Client: The target is the S23 ribosomal protein from Bacteroidota: MATVSNFEDLEIWKKSREVCRKIDSILLQNPNCSQNLKYQIDRSSASAMDNIAEGFEREGNKEFINFLSIAKGSCGEARSQLIRAFDRNYITENEYNDLKNECMELSRMISGFIKYLKTTDHKGNKFQRP

The starting antibody Fv, numbered sequentially along each chain, is: VH: QVQLVQSGAEVKKPGASVKVSCKGSGYNFTSGLMHWVRQAPGQRLEWIGEINPFNGKTKYNQKFKGRVTLTVDISASTAYMELSSLRSEDTAVYYCARLDLATLQYIWGQGTLVTVSS VL: DVVMTQSPLSLPVTPGEPASISCRSSQSLDEDDEMMFFNWYLQKPGQSPQLLIYGVSRRASGVPDRFSGSGSGTDFTLKISRVEAEDVGVYYCMQADPFIFTFGQGTKVEIK

Modelled complex:
Amino acid sequence: MATVSNFEDLEIWKKSREVCRKIDSILLQNPNCSQNLKYQIDRSSASAMDNIAEGFEREGNKEFINFLSIAKGSCGEARSQLIRAFDRNYITENEYNDLKNECMELSRMISGFIKYLKTTDHKGNKFQRP
Amino acid sequence: QVQLVQSGAEVKKPGASVKVSCKGSGYNFTSGLMHWVRQAPGQRLEWIGEINPFNGKTKYNQKFKGRVTLTVDISASTAYMELSSLRSEDTAVYYCARLDLATLQYIWGQGTLVTVSS
Amino acid sequence: DVVMTQSPLSLPVTPGEPASISCRSSQSLDEDDEMMFFNWYLQKPGQSPQLLIYGVSRRASGVPDRFSGSGSGTDFTLKISRVEAEDVGVYYCMQADPFIFTFGQGTKVEIK
């Protein structure tokens, strides 16, 4: 029984949690960052994490792919907001590059998972949940 | 702990067949695909094919189609690769590998050396 | 058909010193779902490949942080900040598109 039983076991979810934690420590805890930008990036990064979890809980790979696509879109939204945070001098260049790279890594991981799910559907393979 | 344990080394003559086994443990054997790859001496690794242990469906690298057969025995948690009409060019280490669905990364067997010589 | 070309092919090192290995892809890996399957492995003779880095830059579980990966497009790099005796072996870059594995020719890292 070593199948994926919980969304907490997925590396894409674990990575999304890591991204949320970094955004919290670097940006949400920064007293100089505007509250509006904090709200926006907190919402978009949480949306990436939450859509991975929701997609996992639904039946069928097609629905999972749909929620993963939304999660990837939310990850891109967060990266756009990091650019604004950098342009407004709320984060240093090093902090920006670190957070940007974290978001890009998450985006790659989500895309890889989507590719796997599409491939599995075409071959009669299923992402089986016991 | 997930493990893939393969059968021992084989020495074969040209024209013969070889059947390599790969026993999986520490996971649900029917979850995810089993892949087979090989590495000839001094060469890059080369994908041979895949089998879905849940339903037995296969996909083969066209280079090997017609000479390779992949099967599973679910009750023994074992995958098999049979390669027929062996040539000296088939001398290689043969690996089974499975994709871990949590990480989307491969877990590999220890390899099976197949030597084809006159 | 993607071809991966590593440099150098042989890399003698002294423990405690850094090491760097390059991998060039014959086709640009521009999409996230292509880069996710770009990996680095360490293989010792007679042993299975051991995953070090996946998705260009993410360390596999249990891999020390002295290993790091980077790159995009056609050029990818594995760095070891401080080589240790246990790090010797042949390093491979690899793209594992779900159906086709393409490995570099390998870089042998050995103690001087």

Consultant: All structures and binding effects here come from computation rather than measurement.

Client: Tell me whether light R58->H with light P98->Q affects binding.

Consultant: It seems to: predicted binding weakens sharply, so the starting design stays. Light R58 forms salt bridges with target E11, E18 and E105, while light P98 rests against target K115. The variant has no reliable pose. Histidine, shorter and mostly neutral, probably serves that acidic cluster poorly, though either edit could be responsible.

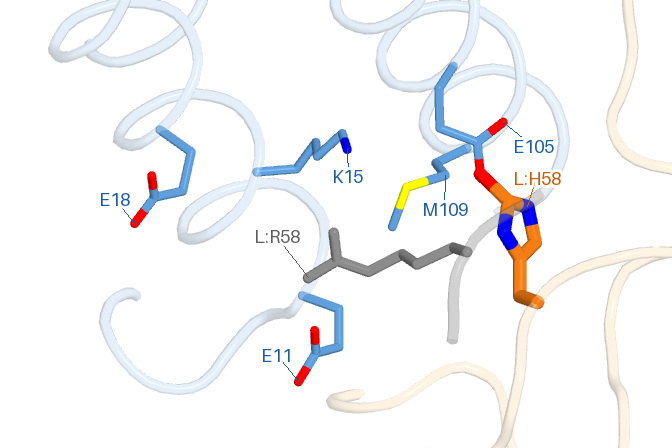
Light R58->H beside target E11, E18 and E105, with the old side chain gray, the new one orange and target residues blue. The close-ups each come from a single predicted structure, whose polar contacts are dashed; some don't hold up in repeat predictions, and the text doesn't count them.

Client: Do heavy F54->G and heavy L99->Y make a better or a worse binder?

Consultant: A far better one, by prediction, and both edits carry forward. Heavy F54 only grazes target Q128, whereas glycine makes a backbone hydrogen bond to target H122. Heavy Y99 keeps leucine's contact with target Y116, now using an aromatic ring. Heavy L33 and L101 gain contacts along that helix, while light S57 loses its hydrogen bonds. The pair may let the binder settle more snugly.

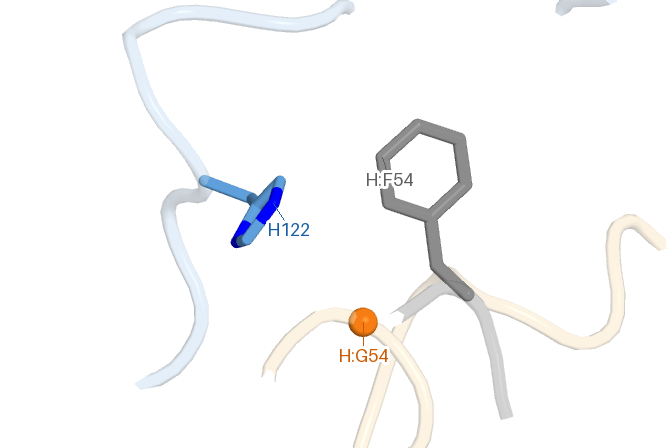
Heavy F54->G near target H122, with the old binder laid onto the new pose.

Client: Would heavy G54->I with light D97->K bind less well than the best design so far?

Consultant: No, it is predicted to bind about as well, and neither edit is kept. Heavy I54 trades the hydrogen bond to target H122 for packing against it. Light K97 gives up aspartate's salt bridge to target K115, so that bridge may be dispensable, unless the isoleucine compensates.

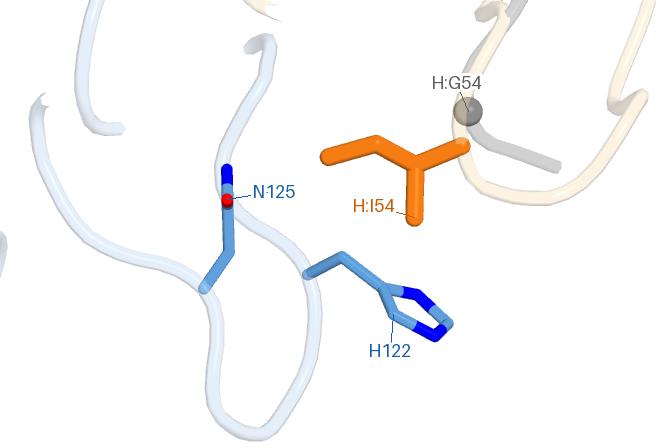
Heavy G54->I beside target H122 and N125.

Client: How would you describe the impact of heavy L104->I with light D32->E?

Consultant: Most likely strongly negative, so both are dropped. Heavy L104 lies against target E11 and M109. Light D32 pairs with target K72, hydrogen-bonds to target S107 and touches target R108. No dependable pose emerges for the variant. Both edits preserve chemical character, which suggests that branching or length matters at one site at least.

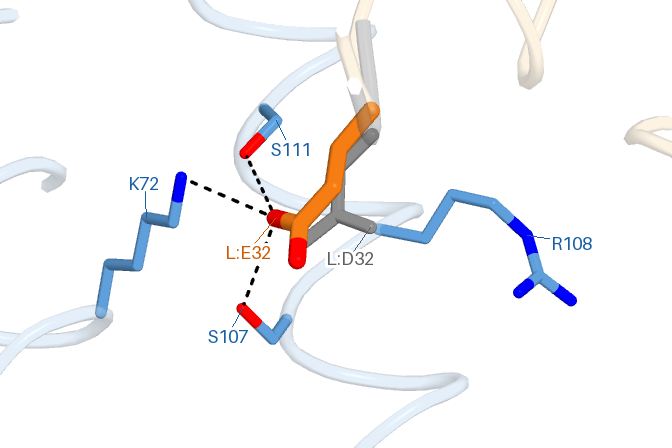
Light D32->E among target K72, S107, R108 and S111.

Client: Explain briefly how heavy N28->T and heavy A102->V change binding.

Consultant: They boost predicted binding, and both join the best design so far. Heavy T28 hydrogen-bonds to the backbone of target Q128, which asparagine only brushes. Heavy V102 retains alanine's backbone hydrogen bond with target E11 and adds packing against target D9, L10 and R129. Its extra methyl groups plausibly fill spare room, but this round cannot divide the credit.

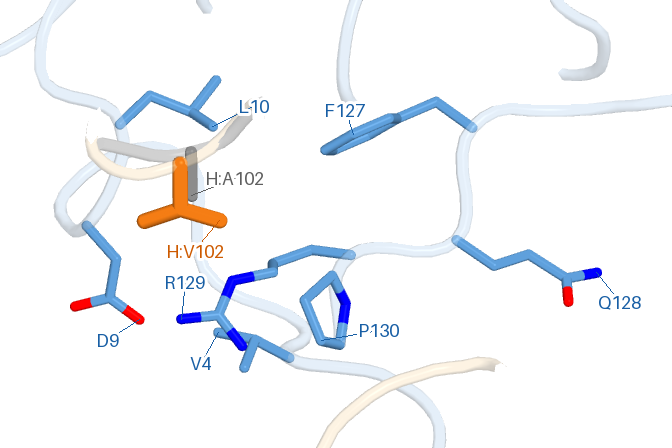
Heavy A102->V with target D9, L10, R129 and their neighbors.

Client: Assess whether light D33->L with light F99->Y is likely to gain or lose affinity.

Consultant: Likely to lose a great deal, so neither stays. Light L33 keeps aspartate's contact with target K115 but not with target S111. Light Y99 still lies against target Y116 and T119, adding hydrogen bonds to T119 and the K115 backbone. Meanwhile, light D32 and M35 let go of target R108, which pairs with light E31 instead. That loop rearrangement may cost more than the new bonds repay.

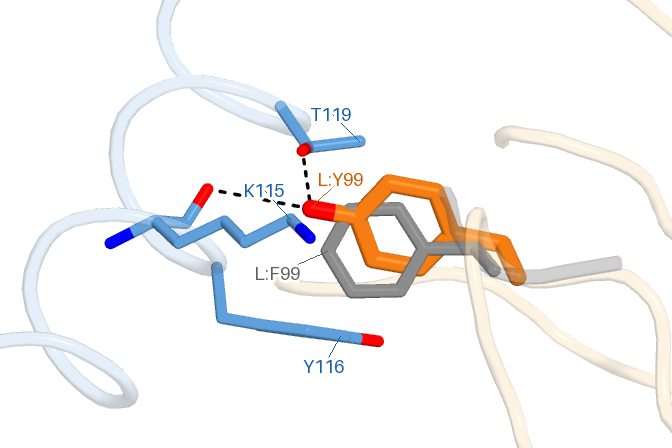
Light F99->Y beside target K115, Y116 and T119.

Client: Tell me whether light D32->S with light M35->Y affects binding.

Consultant: It seems to: modelled binding becomes much weaker, and the pair is set aside. Serine loses light D32's salt bridge to target R108. Light Y35 keeps methionine's contact there and also reaches target M109, S111 and G112, but light D33 and M36 lose packing. The bulky ring may win its contacts by displacing its neighbors.

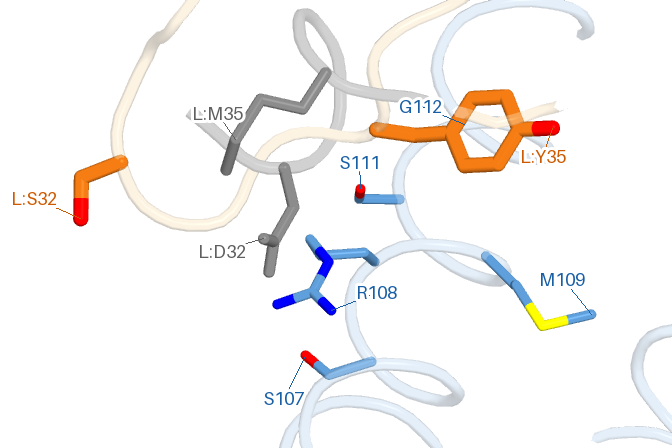
Light M35->Y and light D32->S along target S107, R108, M109, S111 and G112.

Client: Do heavy V102->T and light F99->T give a better or a worse binder?

Consultant: A worse one in the predictions, so neither is adopted. Heavy T102 holds most of valine's contacts but loses target R129. Light T99 scarcely reaches target T119 and leaves target Y116, both of which phenylalanine covers. Each edit removes hydrophobic surface, a plausible reason for the decline.

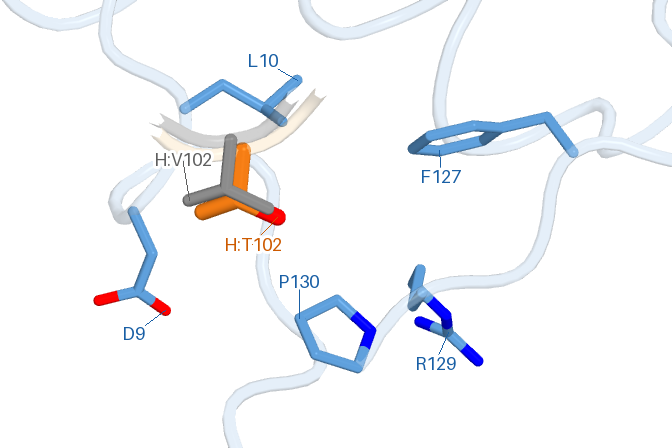
Heavy V102->T near target D9, L10 and R129.

Client: Would heavy N52->D with heavy G54->Y bind less well than the best design so far?

Consultant: No, expected binding is about the same, and the design stays as it is. Heavy N52 and G54 now only skim target H122. Aspartate adds a hydrogen bond to it, and tyrosine leans on target H122 and N125. The contacts don't explain why these additions bring no gain.

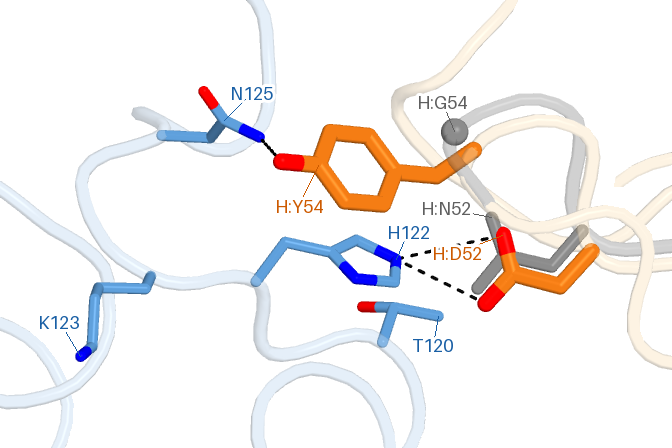
Heavy G54->Y and heavy N52->D by target T120, H122, K123 and N125.

Client: How would you describe the impact of heavy Y99->F with heavy V102->D?

Consultant: Very negative, most likely, and both are discarded. The variant yields no trustworthy pose. Aspartate would put a negative charge where heavy V102 nestles against target L10 and the acidic D9, a probable mismatch. Heavy Y99, which sits on target Y116, also loses its hydroxyl, and that could contribute.

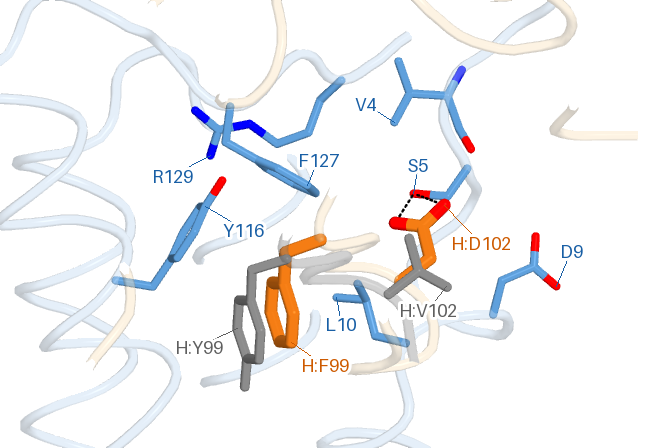
Heavy V102->D and heavy Y99->F with target D9, L10, Y116 and R129.

Client: Explain briefly how heavy G32->L and light F37->W change binding.

Consultant: They erode predicted binding, so neither carries forward. Heavy L32 presses on target Y116, which glycine hardly meets, and light W37 touches target G112 and Y116 as phenylalanine does. However, heavy L101 loses target L117, and light D32 switches its salt bridge from target R108 to K72. Extra bulk may nudge the binder out of position.

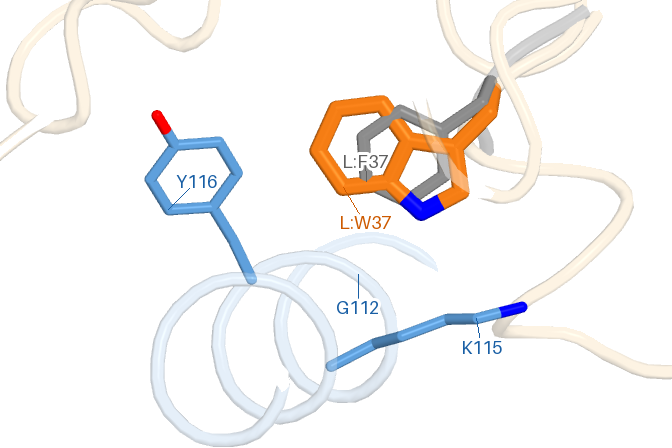
Light F37->W facing target G112, K115 and Y116.

Client: Assess whether heavy Y27->F with light S57->R is likely to gain or lose affinity.

Consultant: Likely neither; affinity probably holds, and the edits are left out. Heavy F27 loses only tyrosine's faint contact with target P130. Light S57 contributes little, while arginine bridges to target E105 but sits near the like-charged target R108. Light D32, M35 and G55 each lose an interaction with that arginine, so gains and losses may cancel.

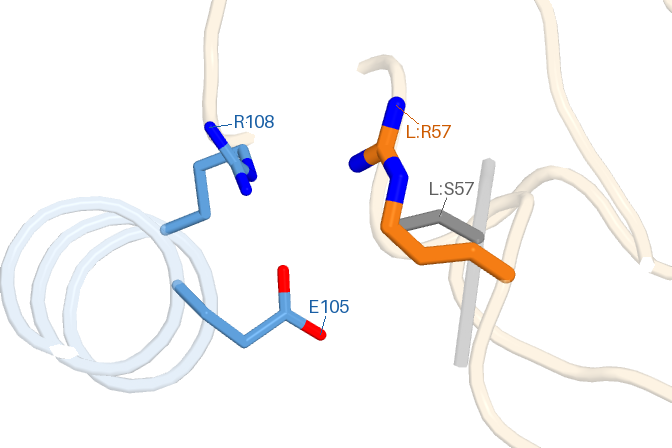
Light S57->R beside target E105 and R108.

Client: Tell me whether heavy Y99->W with light F37->W affects binding.

Consultant: It seems to: computed binding falls steeply, and neither edit is retained. Heavy Y99 and light F37 both contact target Y116, and the variant finds no convincing pose. Two tryptophans may overcrowd that spot. Light W37 has now appeared in two weaker variants, though never alone.

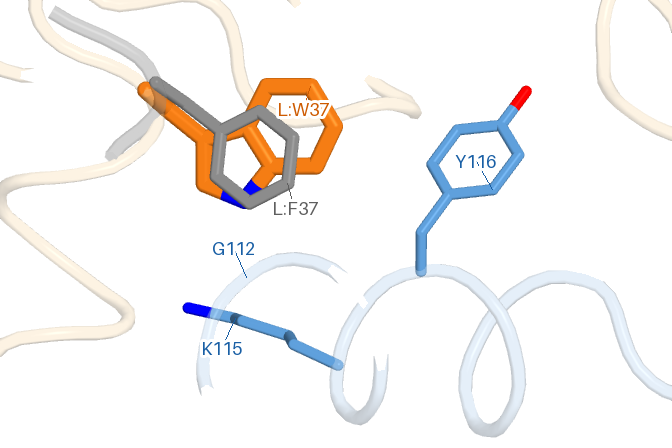
Light F37->W near target G112, K115 and Y116, with the variant laid onto the earlier design's pose.

Client: Do heavy L33->N and light D32->G make a better or a worse binder?

Consultant: A worse one, as modelled, so both are dropped. Heavy N33 keeps the backbone hydrogen bond to target Y116 but loses leucine's packing on target T120. Light G32 cannot form aspartate's salt bridge with target R108, and light M35 and G55 also disengage. Similar losses are tolerated in the light S57->R round, so the missing leucine or a floppier loop may matter too.

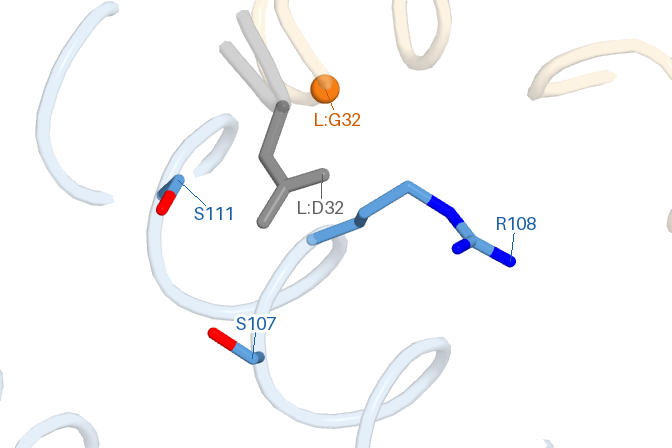
Light D32->G near target S107, R108 and S111.

Client: Would light D97->T with light F99->Y bind less well than the best design so far?

Consultant: Yes, far less well by prediction, and neither is kept. Light T97 loses the salt bridge to target K115, while light Y99 keeps target T119 but slips off Y116. Since losing that bridge is tolerated in the light D97->K round, and both variants with light Y99 fare badly, I suspect the added hydroxyl, although no round isolates it.

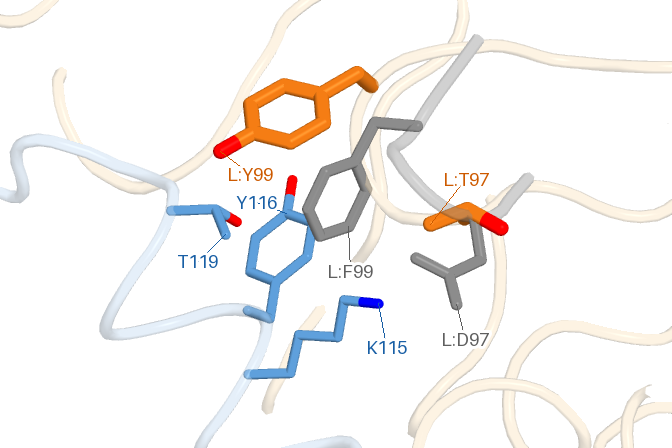
Light F99->Y and light D97->T beside target K115, Y116 and T119.

Client: Which design ranks highest overall?

Consultant: The one carrying heavy N28->T, F54->G, L99->Y and A102->V, with the light chain unchanged. It is predicted to bind far better than the start: VH: QVQLVQSGAEVKKPGASVKVSCKGSGYTFTSGLMHWVRQAPGQRLEWIGEINPGNGKTKYNQKFKGRVTLTVDISASTAYMELSSLRSEDTAVYYCARYDLVTLQYIWGQGTLVTVSS VL: DVVMTQSPLSLPVTPGEPASISCRSSQSLDEDDEMMFFNWYLQKPGQSPQLLIYGVSRRASGVPDRFSGSGSGTDFTLKISRVEAEDVGVYYCMQADPFIFTFGQGTKVEIK

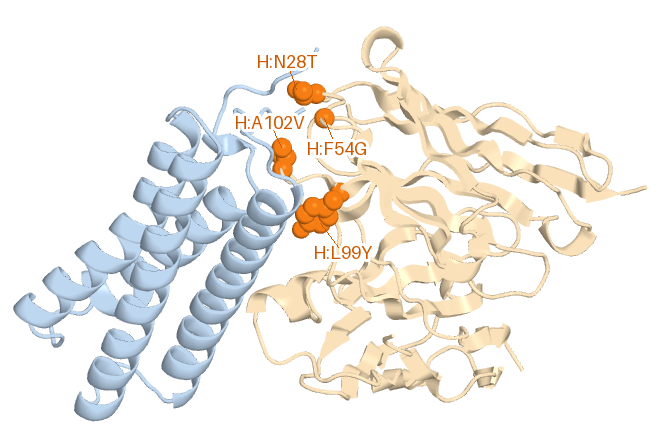
The whole final complex, with the target pale blue, the binder pale orange and side chains that differ from the start as orange spheres.

Client: What does this target want from a binder?

Consultant: The predictions favor closely fitted hydrophobic side chains along the target helix from M109 to T120. Heavy Y99, light F37 and light F99 gather aromatic rings around target Y116, supported by leucines at heavy 33, 101 and 104. They also favor a compact nonpolar residue at heavy 102, beside target D9 and L10, and a small hydrogen-bonding one at heavy 28. Among charges, they favor light R58 facing target E11 and E105, and light D32 near target R108. Heavy 54 appears tolerant, accepting glycine, isoleucine or tyrosine.

Because the edits come in pairs, each preference is an inference. On that basis, avoid tryptophan around target Y116, tyrosine or threonine at light 99, polar or acidic residues at heavy 102, and replacing light D32 or R58. Added contacts alone do not assure better predicted binding, especially when neighboring residues lose theirs.